Side-chain substitutions in a nanobody directed at a RelE/ParE family toxin

The target is a type II toxin-antitoxin system RelE/ParE family toxin from Actinomycetes: MNLRLREHPRARDELRDAASWYEEEPRLGDEFLDAIDATLTHILEWPLSAPRIPGWDRSPLVRSMGVKLFPYRVMYFITDTEIVILAYSHQKRYPGYWQNRFGS

The starting nanobody, numbered sequentially along its chain, is: DVQLQESGGGSVQAGGSLTLSCTASGLGIWMATEGWYRQAPGKERELIATIAPFDKIDYKDSVQGRFIITRDNTGDNTKSTVTLQMNRLKPEDTAVYYCNTKRRSSKETTWGQGTRVTVSS

Structure prediction before any mutation:
């Protein structure tokens, strides 16, 4: 019910790298971070609203939410106490590349 | 959801230094802008320094060059410690200092309880 938001360290790296990329030409870094923040805010408010990833039948269940206007999805799972951000995944990344992040 | 804990205030002679600390936890703390404000007696609260995600820093002109804001996060990004190093303090820096945390797009703002700094001449 009152879930904390936690972020995997390698997801943090992905966000930093993406933000740095968009800050260069064409200078979309602030717009990108606004879109990420809006996505995280929606996940916090409605953690069960995002669809589960198709074809992922392992525990824990993983959900994804698209980032408006950018080719990224936020991958996350939910425990009794937390929402855990596994990845900020570019659409072209191999599906499931984040699958070794559940222990951190 | 965000919890803030300030520390480091106290009394110091003019020309001295103090370090304020603000530990924040919860609520996507890694996407927040953290800031220090101060309020002198009879004055409005004023913003003096901010640190945004990925160390984007801004200072009010009156503290530029004397105050240094830094941020350090735990490895899982559940806690953030923001430090304000205040050097060459002047009596006019006497105030209650507040840290705050603001999410970029939600207007959600969380304030600390305040820590008093007194600078004697």
């Amino acid at each position: 019910m009152n879930l904390r938001l936690r972020e995997h360290p390698r997801a943090r790296d992905e966000l930093r790298d993406a933000a740095s990329w968009y800050e260069e030409e064409p200078r979309l870094g602030d717009e990108f971070l606004d879109a990420i923040d809006a996505t995280l805010t929606h996940i916090l408010e409605w953690p069960l609203s995002a669809p589960r990833i198709p074809g992922w039948d392992r525990s824990p269940l993983v959900r994804s939410m698209g980032v408006k206007l950018f080719p990224y999805r936020v991958m996350y799972f939910i425990t009794d106490t937390e929402i855990v951000i596994l990845a900020y995944s570019h659409q072209k990344r191999y599906p499931g590349y984040w699958q070794n992040r559940f222990g951190s | 959801d965000v919890q803030l804990q300030e520390s480091g205030g106290g009394s110091v002679q003019a020309g001295g230094s103090l370090t304020l600390s603000c530990t924040a936890s919860g609520l996507g703390i890694w996407m927040a802008t953290e800031g220090w404000y101060r309020q002198a007696p009879g004055k409005e609260r004023e913003l003096i320094a901010t640190i945004a995600p990925f160390d984007k820093i801004d200072y009010k002109d009156s503290v530029q060059g004397r105050f240094i804001i830094t941020r350090d996060n735990t490895g899982d990004n559940t806690k953030s410690t923001v430090t304000l190093q205040m050097n060459r303090l002047k009596p006019e820096d006497t105030a209650v200092y507040y840290c705050n945390t603001k999410r970029r797009s939600s207007k959600e703002t969380t304030w600390g309880q305040g820590t008093r700094v007194t600078v004697s001449s």

Every structure and every effect on binding described here is computed rather than measured.

The first step is Lys56→His + Arg103→Met + Arg104→Lys. The original residues form salt bridges with the target: Lys56 with Asp30, Arg103 with Asp37, and Arg104 with Asp30 and Asp34. Computed binding goes down, and the starting design remains the parent. No reliable complex emerges, plausibly because positive charge has been withdrawn from an acidic helix.

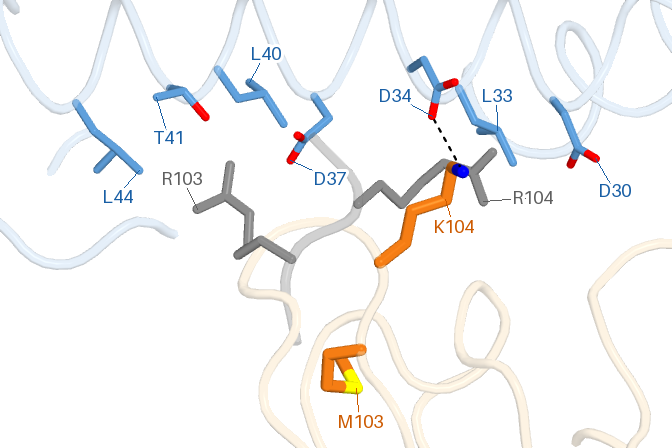
Arg104→Lys and Arg103→Met near target Asp30, Asp34 and Asp37, with old side chains gray, new ones orange and target residues blue. Throughout, dashed lines are the polar contacts of just the one model drawn; only those that persist from model to model count as bonds in the text.

Met31→Leu alters a CDR1 residue lying against target Leu33 and Ile36. The substitution is predicted to be helpful and enters the parent. Leu31 meets target Ile36 and Asp37 as the nanobody shifts, while Phe54 leaves target Leu33 and Lys56 loses its salt bridge. The branched side chain may fit this helix well enough to outweigh those losses.

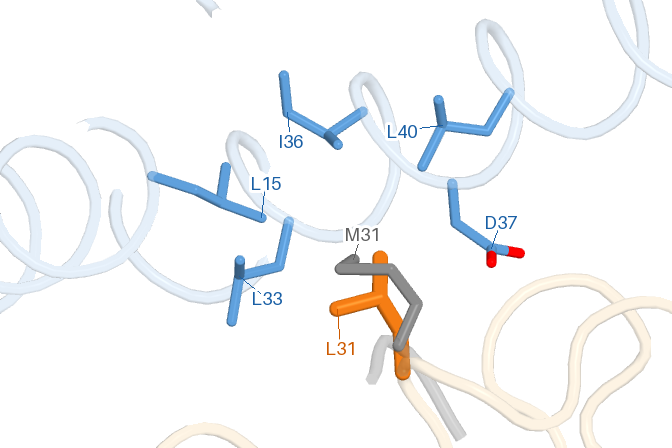
Met31→Leu beside target Leu33, Ile36 and Asp37.

In Leu27→Ala + Phe54→Glu, the leucine being replaced touches target Leu44, and the CDR2 phenylalanine covers target Arg12, Leu15, Arg16 and Ala19. The predicted effect is negative. Ala27 makes no lasting contact, and Glu54 retains only Arg16 and Ala19. New polar interactions, including a salt bridge from Asp55 to target Arg16, apparently cannot replace the lost nonpolar packing.

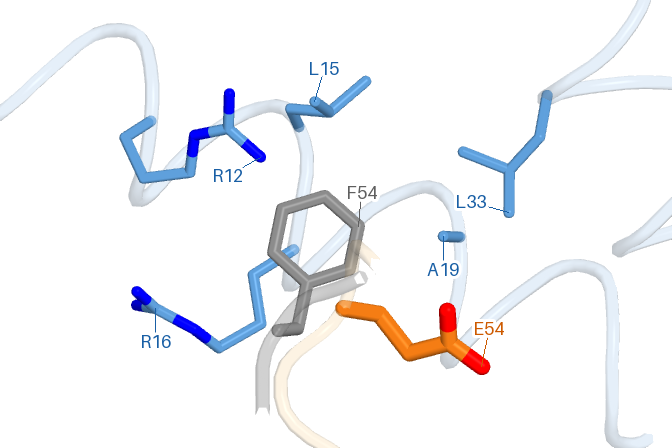
Phe54→Glu with target Arg12, Leu15, Arg16 and Ala19.

Leu27→Ile + Phe54→Val changes the same contacts with target Leu44 and the helix bearing Arg12. This pair is expected to reduce affinity and is dropped. The nanobody cannot be placed with confidence, which suggests that hydrophobicity alone is insufficient and that shape or reach matters at one or both positions.

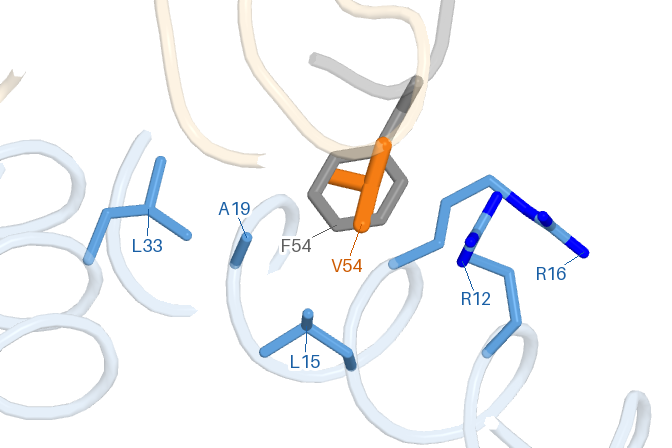
Phe54→Val facing target Arg12, Leu15, Arg16 and Ala19.

Phe54→Asn + Arg104→Phe replaces that same ring along with the CDR3 arginine that pairs with target Asp30 and Asp34. Computed binding goes down sharply. There is no dependable model of the complex, but the combined loss of aromatic packing and charge pairing is a likely cause.

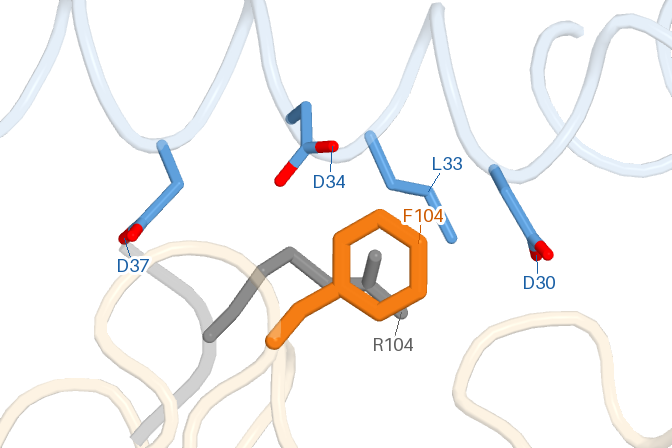
Arg104→Phe near target Asp30, Leu33, Asp34 and Asp37.

Next comes Gly28→Leu + Ser106→Thr, where the glycine only grazes target Asp37 and the serine has no consistent partner. The variant is expected to be a stronger binder and becomes the parent. Leu28 rests against target Leu40, Thr41 and Leu44, and further contacts join Pro53, Lys56 and Asn77 to target Leu33, Glu23 and Arg12, respectively. Since Thr106 remains unengaged, covering the largely nonpolar patch with leucine is the likelier explanation, although neither substitution is tested alone.

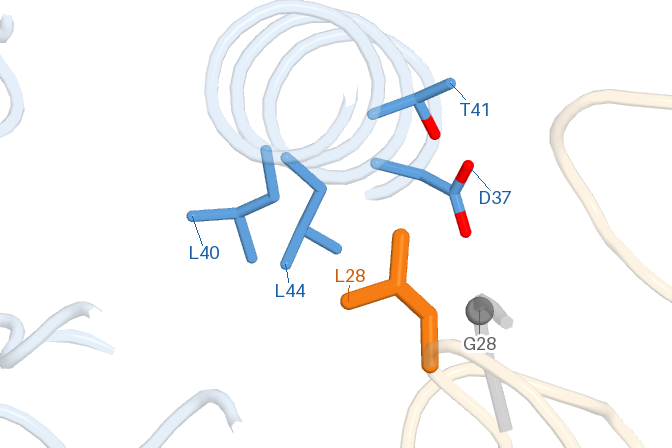
Gly28→Leu alongside target Asp37, Leu40, Thr41 and Leu44.

Ser105→Arg concerns a residue that hydrogen-bonds to target Asp37 through both backbone and side chain. It is predicted to be harmless, but brings no gain and is not retained. Arg105 keeps the backbone bond and trades the other for contact with target Thr41, perhaps an even exchange.

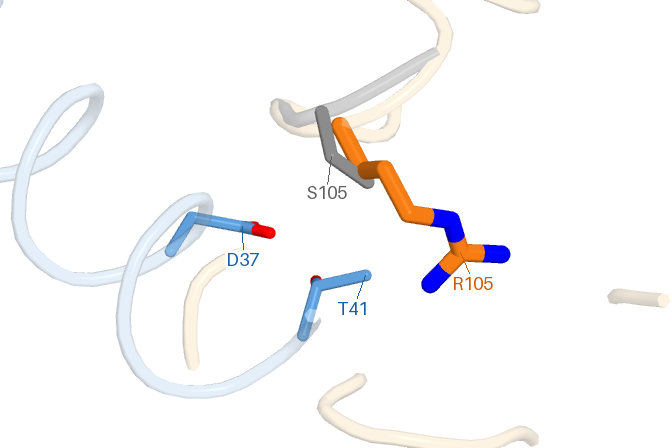
Ser105→Arg with target Asp37 and Thr41.

Phe54→Trp + Arg104→Leu acts on the ring over target Leu15 and Ala19 and on the salt bridges to target Asp30 and Asp34. The predicted effect is strongly negative, and no credible binding geometry is found. Leucine cannot pair with aspartate, and tryptophan may be too bulky, but their contributions cannot be separated.

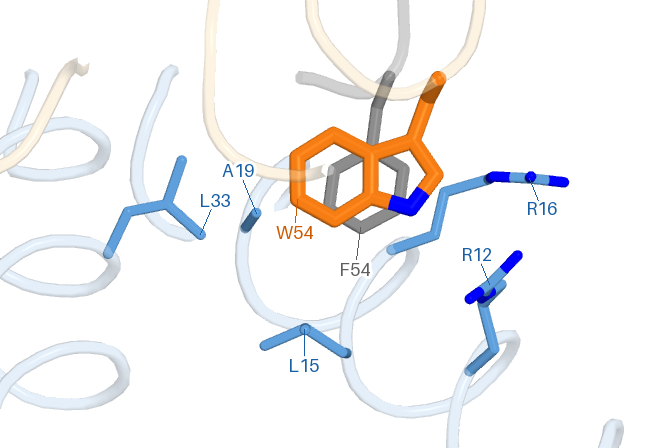
Phe54→Trp beside target Arg12, Leu15, Arg16 and Ala19.

Pro53→Ala trims a CDR2 residue that leans on target Leu33. Computed binding is essentially unchanged, and the parent keeps proline. Alanine scarcely reaches Leu33, so this contact probably contributes little.

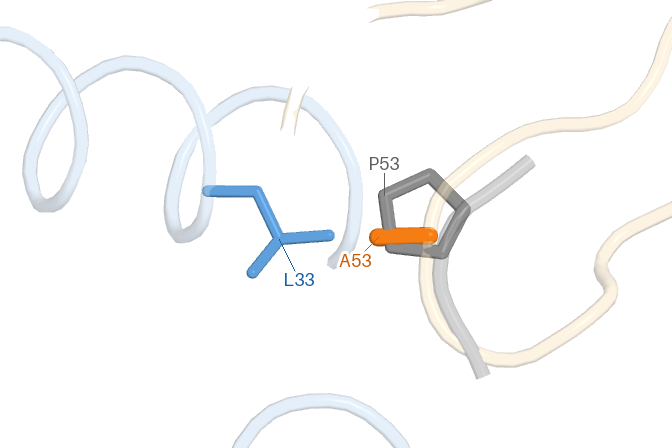
Pro53→Ala next to target Leu33.

Leu31→Glu changes the side chain now lying against target Asp37. The result is expected to be a much weaker binder. Its placement on the target is uncertain, but a carboxylate here would probably repel Asp37 and sit poorly among the nearby hydrophobic residues.

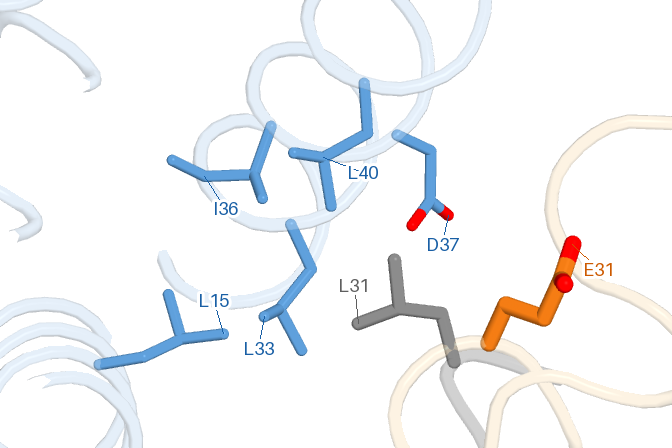
Leu31→Glu among target Leu33, Ile36, Asp37 and Leu40.

In Trp30→Phe + Ala52→Ser + Lys107→Gly, the tryptophan touches target Glu7 and Arg12, the alanine has no stable contact, and the lysine pairs with target Asp34. The combination is predicted to be harmful. Phe30 reaches target Arg12, Leu15 and Leu40, but Ser52 and Gly107 engage nothing, and Phe54 exchanges target Arg12, Leu15 and Arg16 for Glu23 and Leu33. Either the missing salt bridge or the altered seating of Phe54 could be responsible.

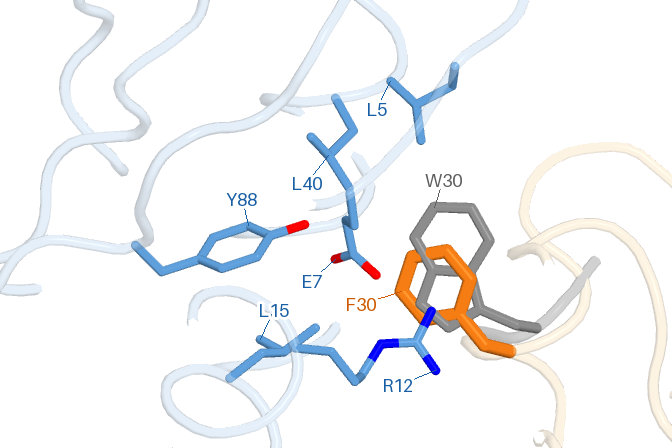
Trp30→Phe near target Glu7, Arg12, Leu15 and Leu40.

Trp30→Phe + Ile57→Thr + Thr109→Asp again replaces the tryptophan on target Glu7 and Arg12, now with two residues that lack lasting target contacts. Computed binding goes up, and all three substitutions are carried forward. Phe30 holds Glu7 and Arg12 and adds target Leu40, while Thr57 and Asp109 stay unengaged. Lys56 loses target Glu23, and Ser105 a hydrogen bond to target Asp37. The smaller ring may fit better, but the two steps containing it show that the accompanying substitutions matter.

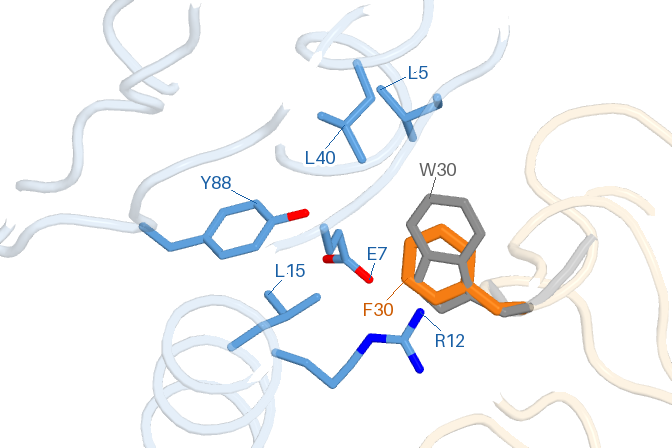
Trp30→Phe with target Leu5, Glu7, Arg12 and Leu40.

Pro53→Val + Ser105→Lys involves the proline on target Leu33 and a serine that now only brushes target Asp37. The pair is expected to reduce affinity, so the parent stands. Val53 makes marginal contact with target Leu33, as does Lys105 with target Asp37 and Thr41. These small differences do not readily explain the outcome, since both positions tolerated earlier substitutions.

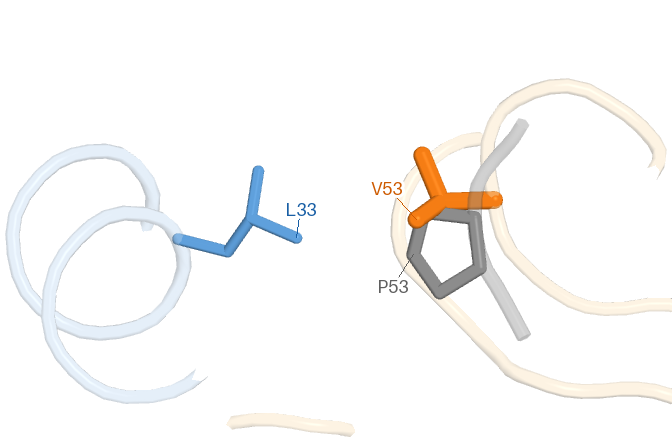
Pro53→Val beside target Leu33.

Thr33→Pro + Asp55→Gly changes CDR1 and CDR2 residues with no persistent target partner. The predicted effect is positive, and the variant becomes the parent. Neither new residue engages the target, yet Phe30, Leu31 and Lys56 gain target Leu15, Ile36 and Glu23, respectively, while Asn77 loses its hydrogen bond to target Arg12. Proline restricts the backbone and glycine permits tight turns, so the loops may present their side chains more favorably.

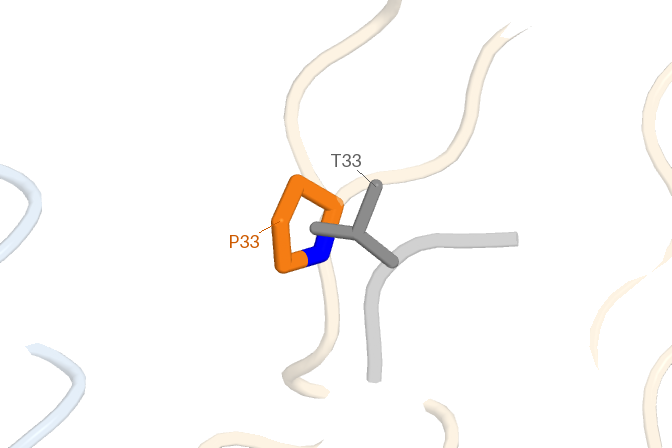
Thr33→Pro, with no target residue near enough to draw.

Glu34→Met alters another CDR1 residue without a regular contact. It is expected to enhance affinity and is kept. Met34 also stays off the target, so contacts offer no explanation, although removing a negative charge might ease the approach to an acidic surface.

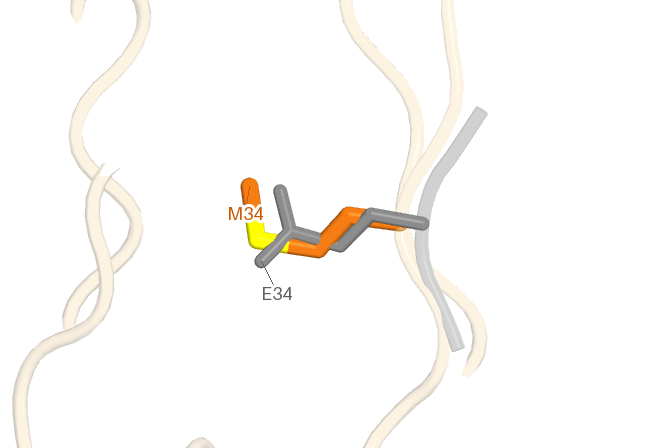
Glu34→Met, with no target residue within drawing range.

Arg103→Pro replaces an arginine that initially paired with target Asp37 but has no steady partner in the current parent. Computed binding stays about level, and the substitution is not adopted. Proline makes no contact either, suggesting that this side chain has become dispensable.

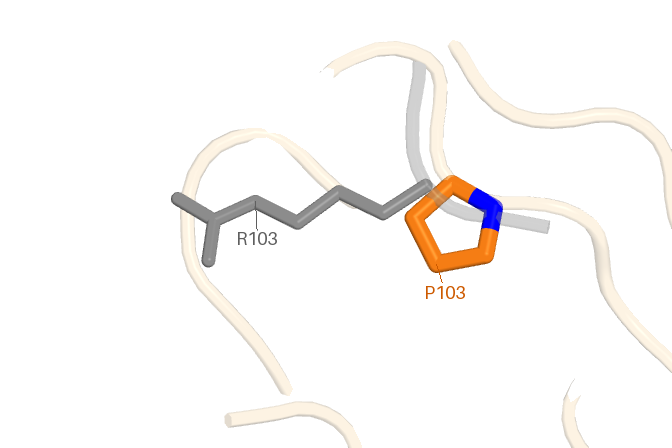
Arg103→Pro, with no target residue close enough to appear.

Phe30→Gln exchanges the ring nestled among target Glu7, Arg12, Leu15 and Leu40 for an amide. It is predicted to be very harmful. Gln30 hydrogen-bonds to target Arg16 in a shifted complex, where Leu28 loses target Thr41 and Leu44, and Leu31 moves from target Ile36 to Leu15 and Leu33. The aromatic ring probably holds CDR1 in register.

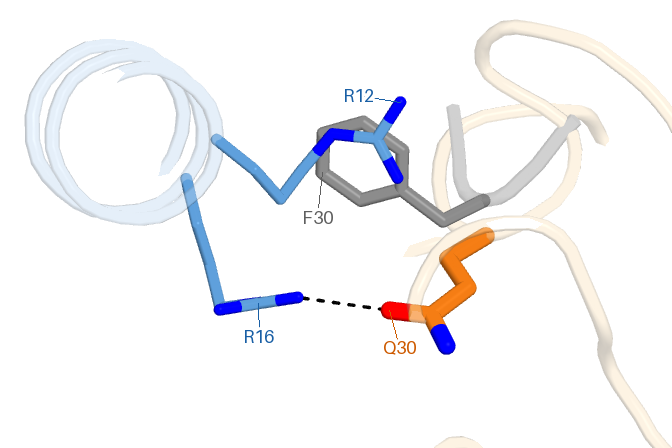
Phe30→Gln near target Arg12 and Arg16, with the old binder superimposed on the new pose.

The best design overall is the parent established by Glu34→Met, which is predicted to bind far more strongly than the starting nanobody. It carries Gly28→Leu + Trp30→Phe + Met31→Leu + Thr33→Pro + Glu34→Met + Asp55→Gly + Ile57→Thr + Ser106→Thr + Thr109→Asp, and its interface is modelled with confidence.

Its sequence is: DVQLQESGGGSVQAGGSLTLSCTASGLLIFLAPMGWYRQAPGKERELIATIAPFGKTDYKDSVQGRFIITRDNTGDNTKSTVTLQMNRLKPEDTAVYYCNTKRRSTKEDTWGQGTRVTVSS

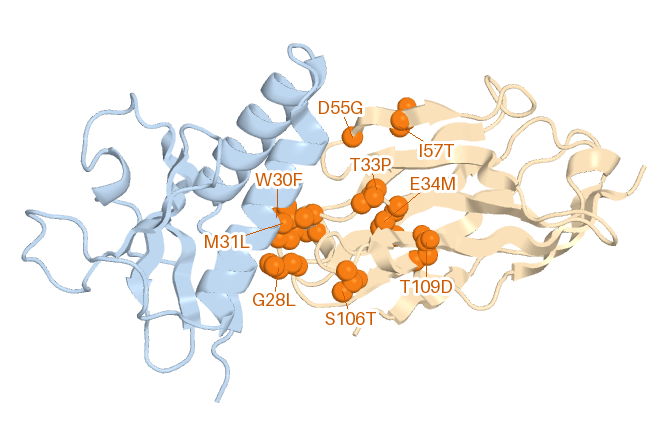
The final complex, with the target pale blue, the binder pale orange and side chains that differ from the start as orange spheres.

Against this target, the predictions favor a hydrophobic CDR1. Leucines at binder positions 27, 28 and 31 follow the target helix from Ile36 to Leu44, and an aromatic residue at 30 lies among target Glu7, Arg12, Leu15 and Leu40. In CDR2, Phe54 covers target Arg12, Leu15, Arg16 and Ala19. In CDR3, basic side chains are favored, with Arg104 meeting target Asp30 and Asp34 and Lys107 also pairing with Asp34. Framework residues Asn73, Gly75 and Asn77 add hydrogen bonds to target Arg12 or the backbone of target Leu5.

The predictions argue against an acid at binder position 31 or a polar amide at 30. Every variant replacing Leu27, Phe54, Arg104 or Lys107 also lowers computed binding, although each includes other substitutions. Positions 53, 103 and 105 tolerate the single substitutions tried, while noncontacting loop positions, most clearly 34, offer room to raise predicted affinity.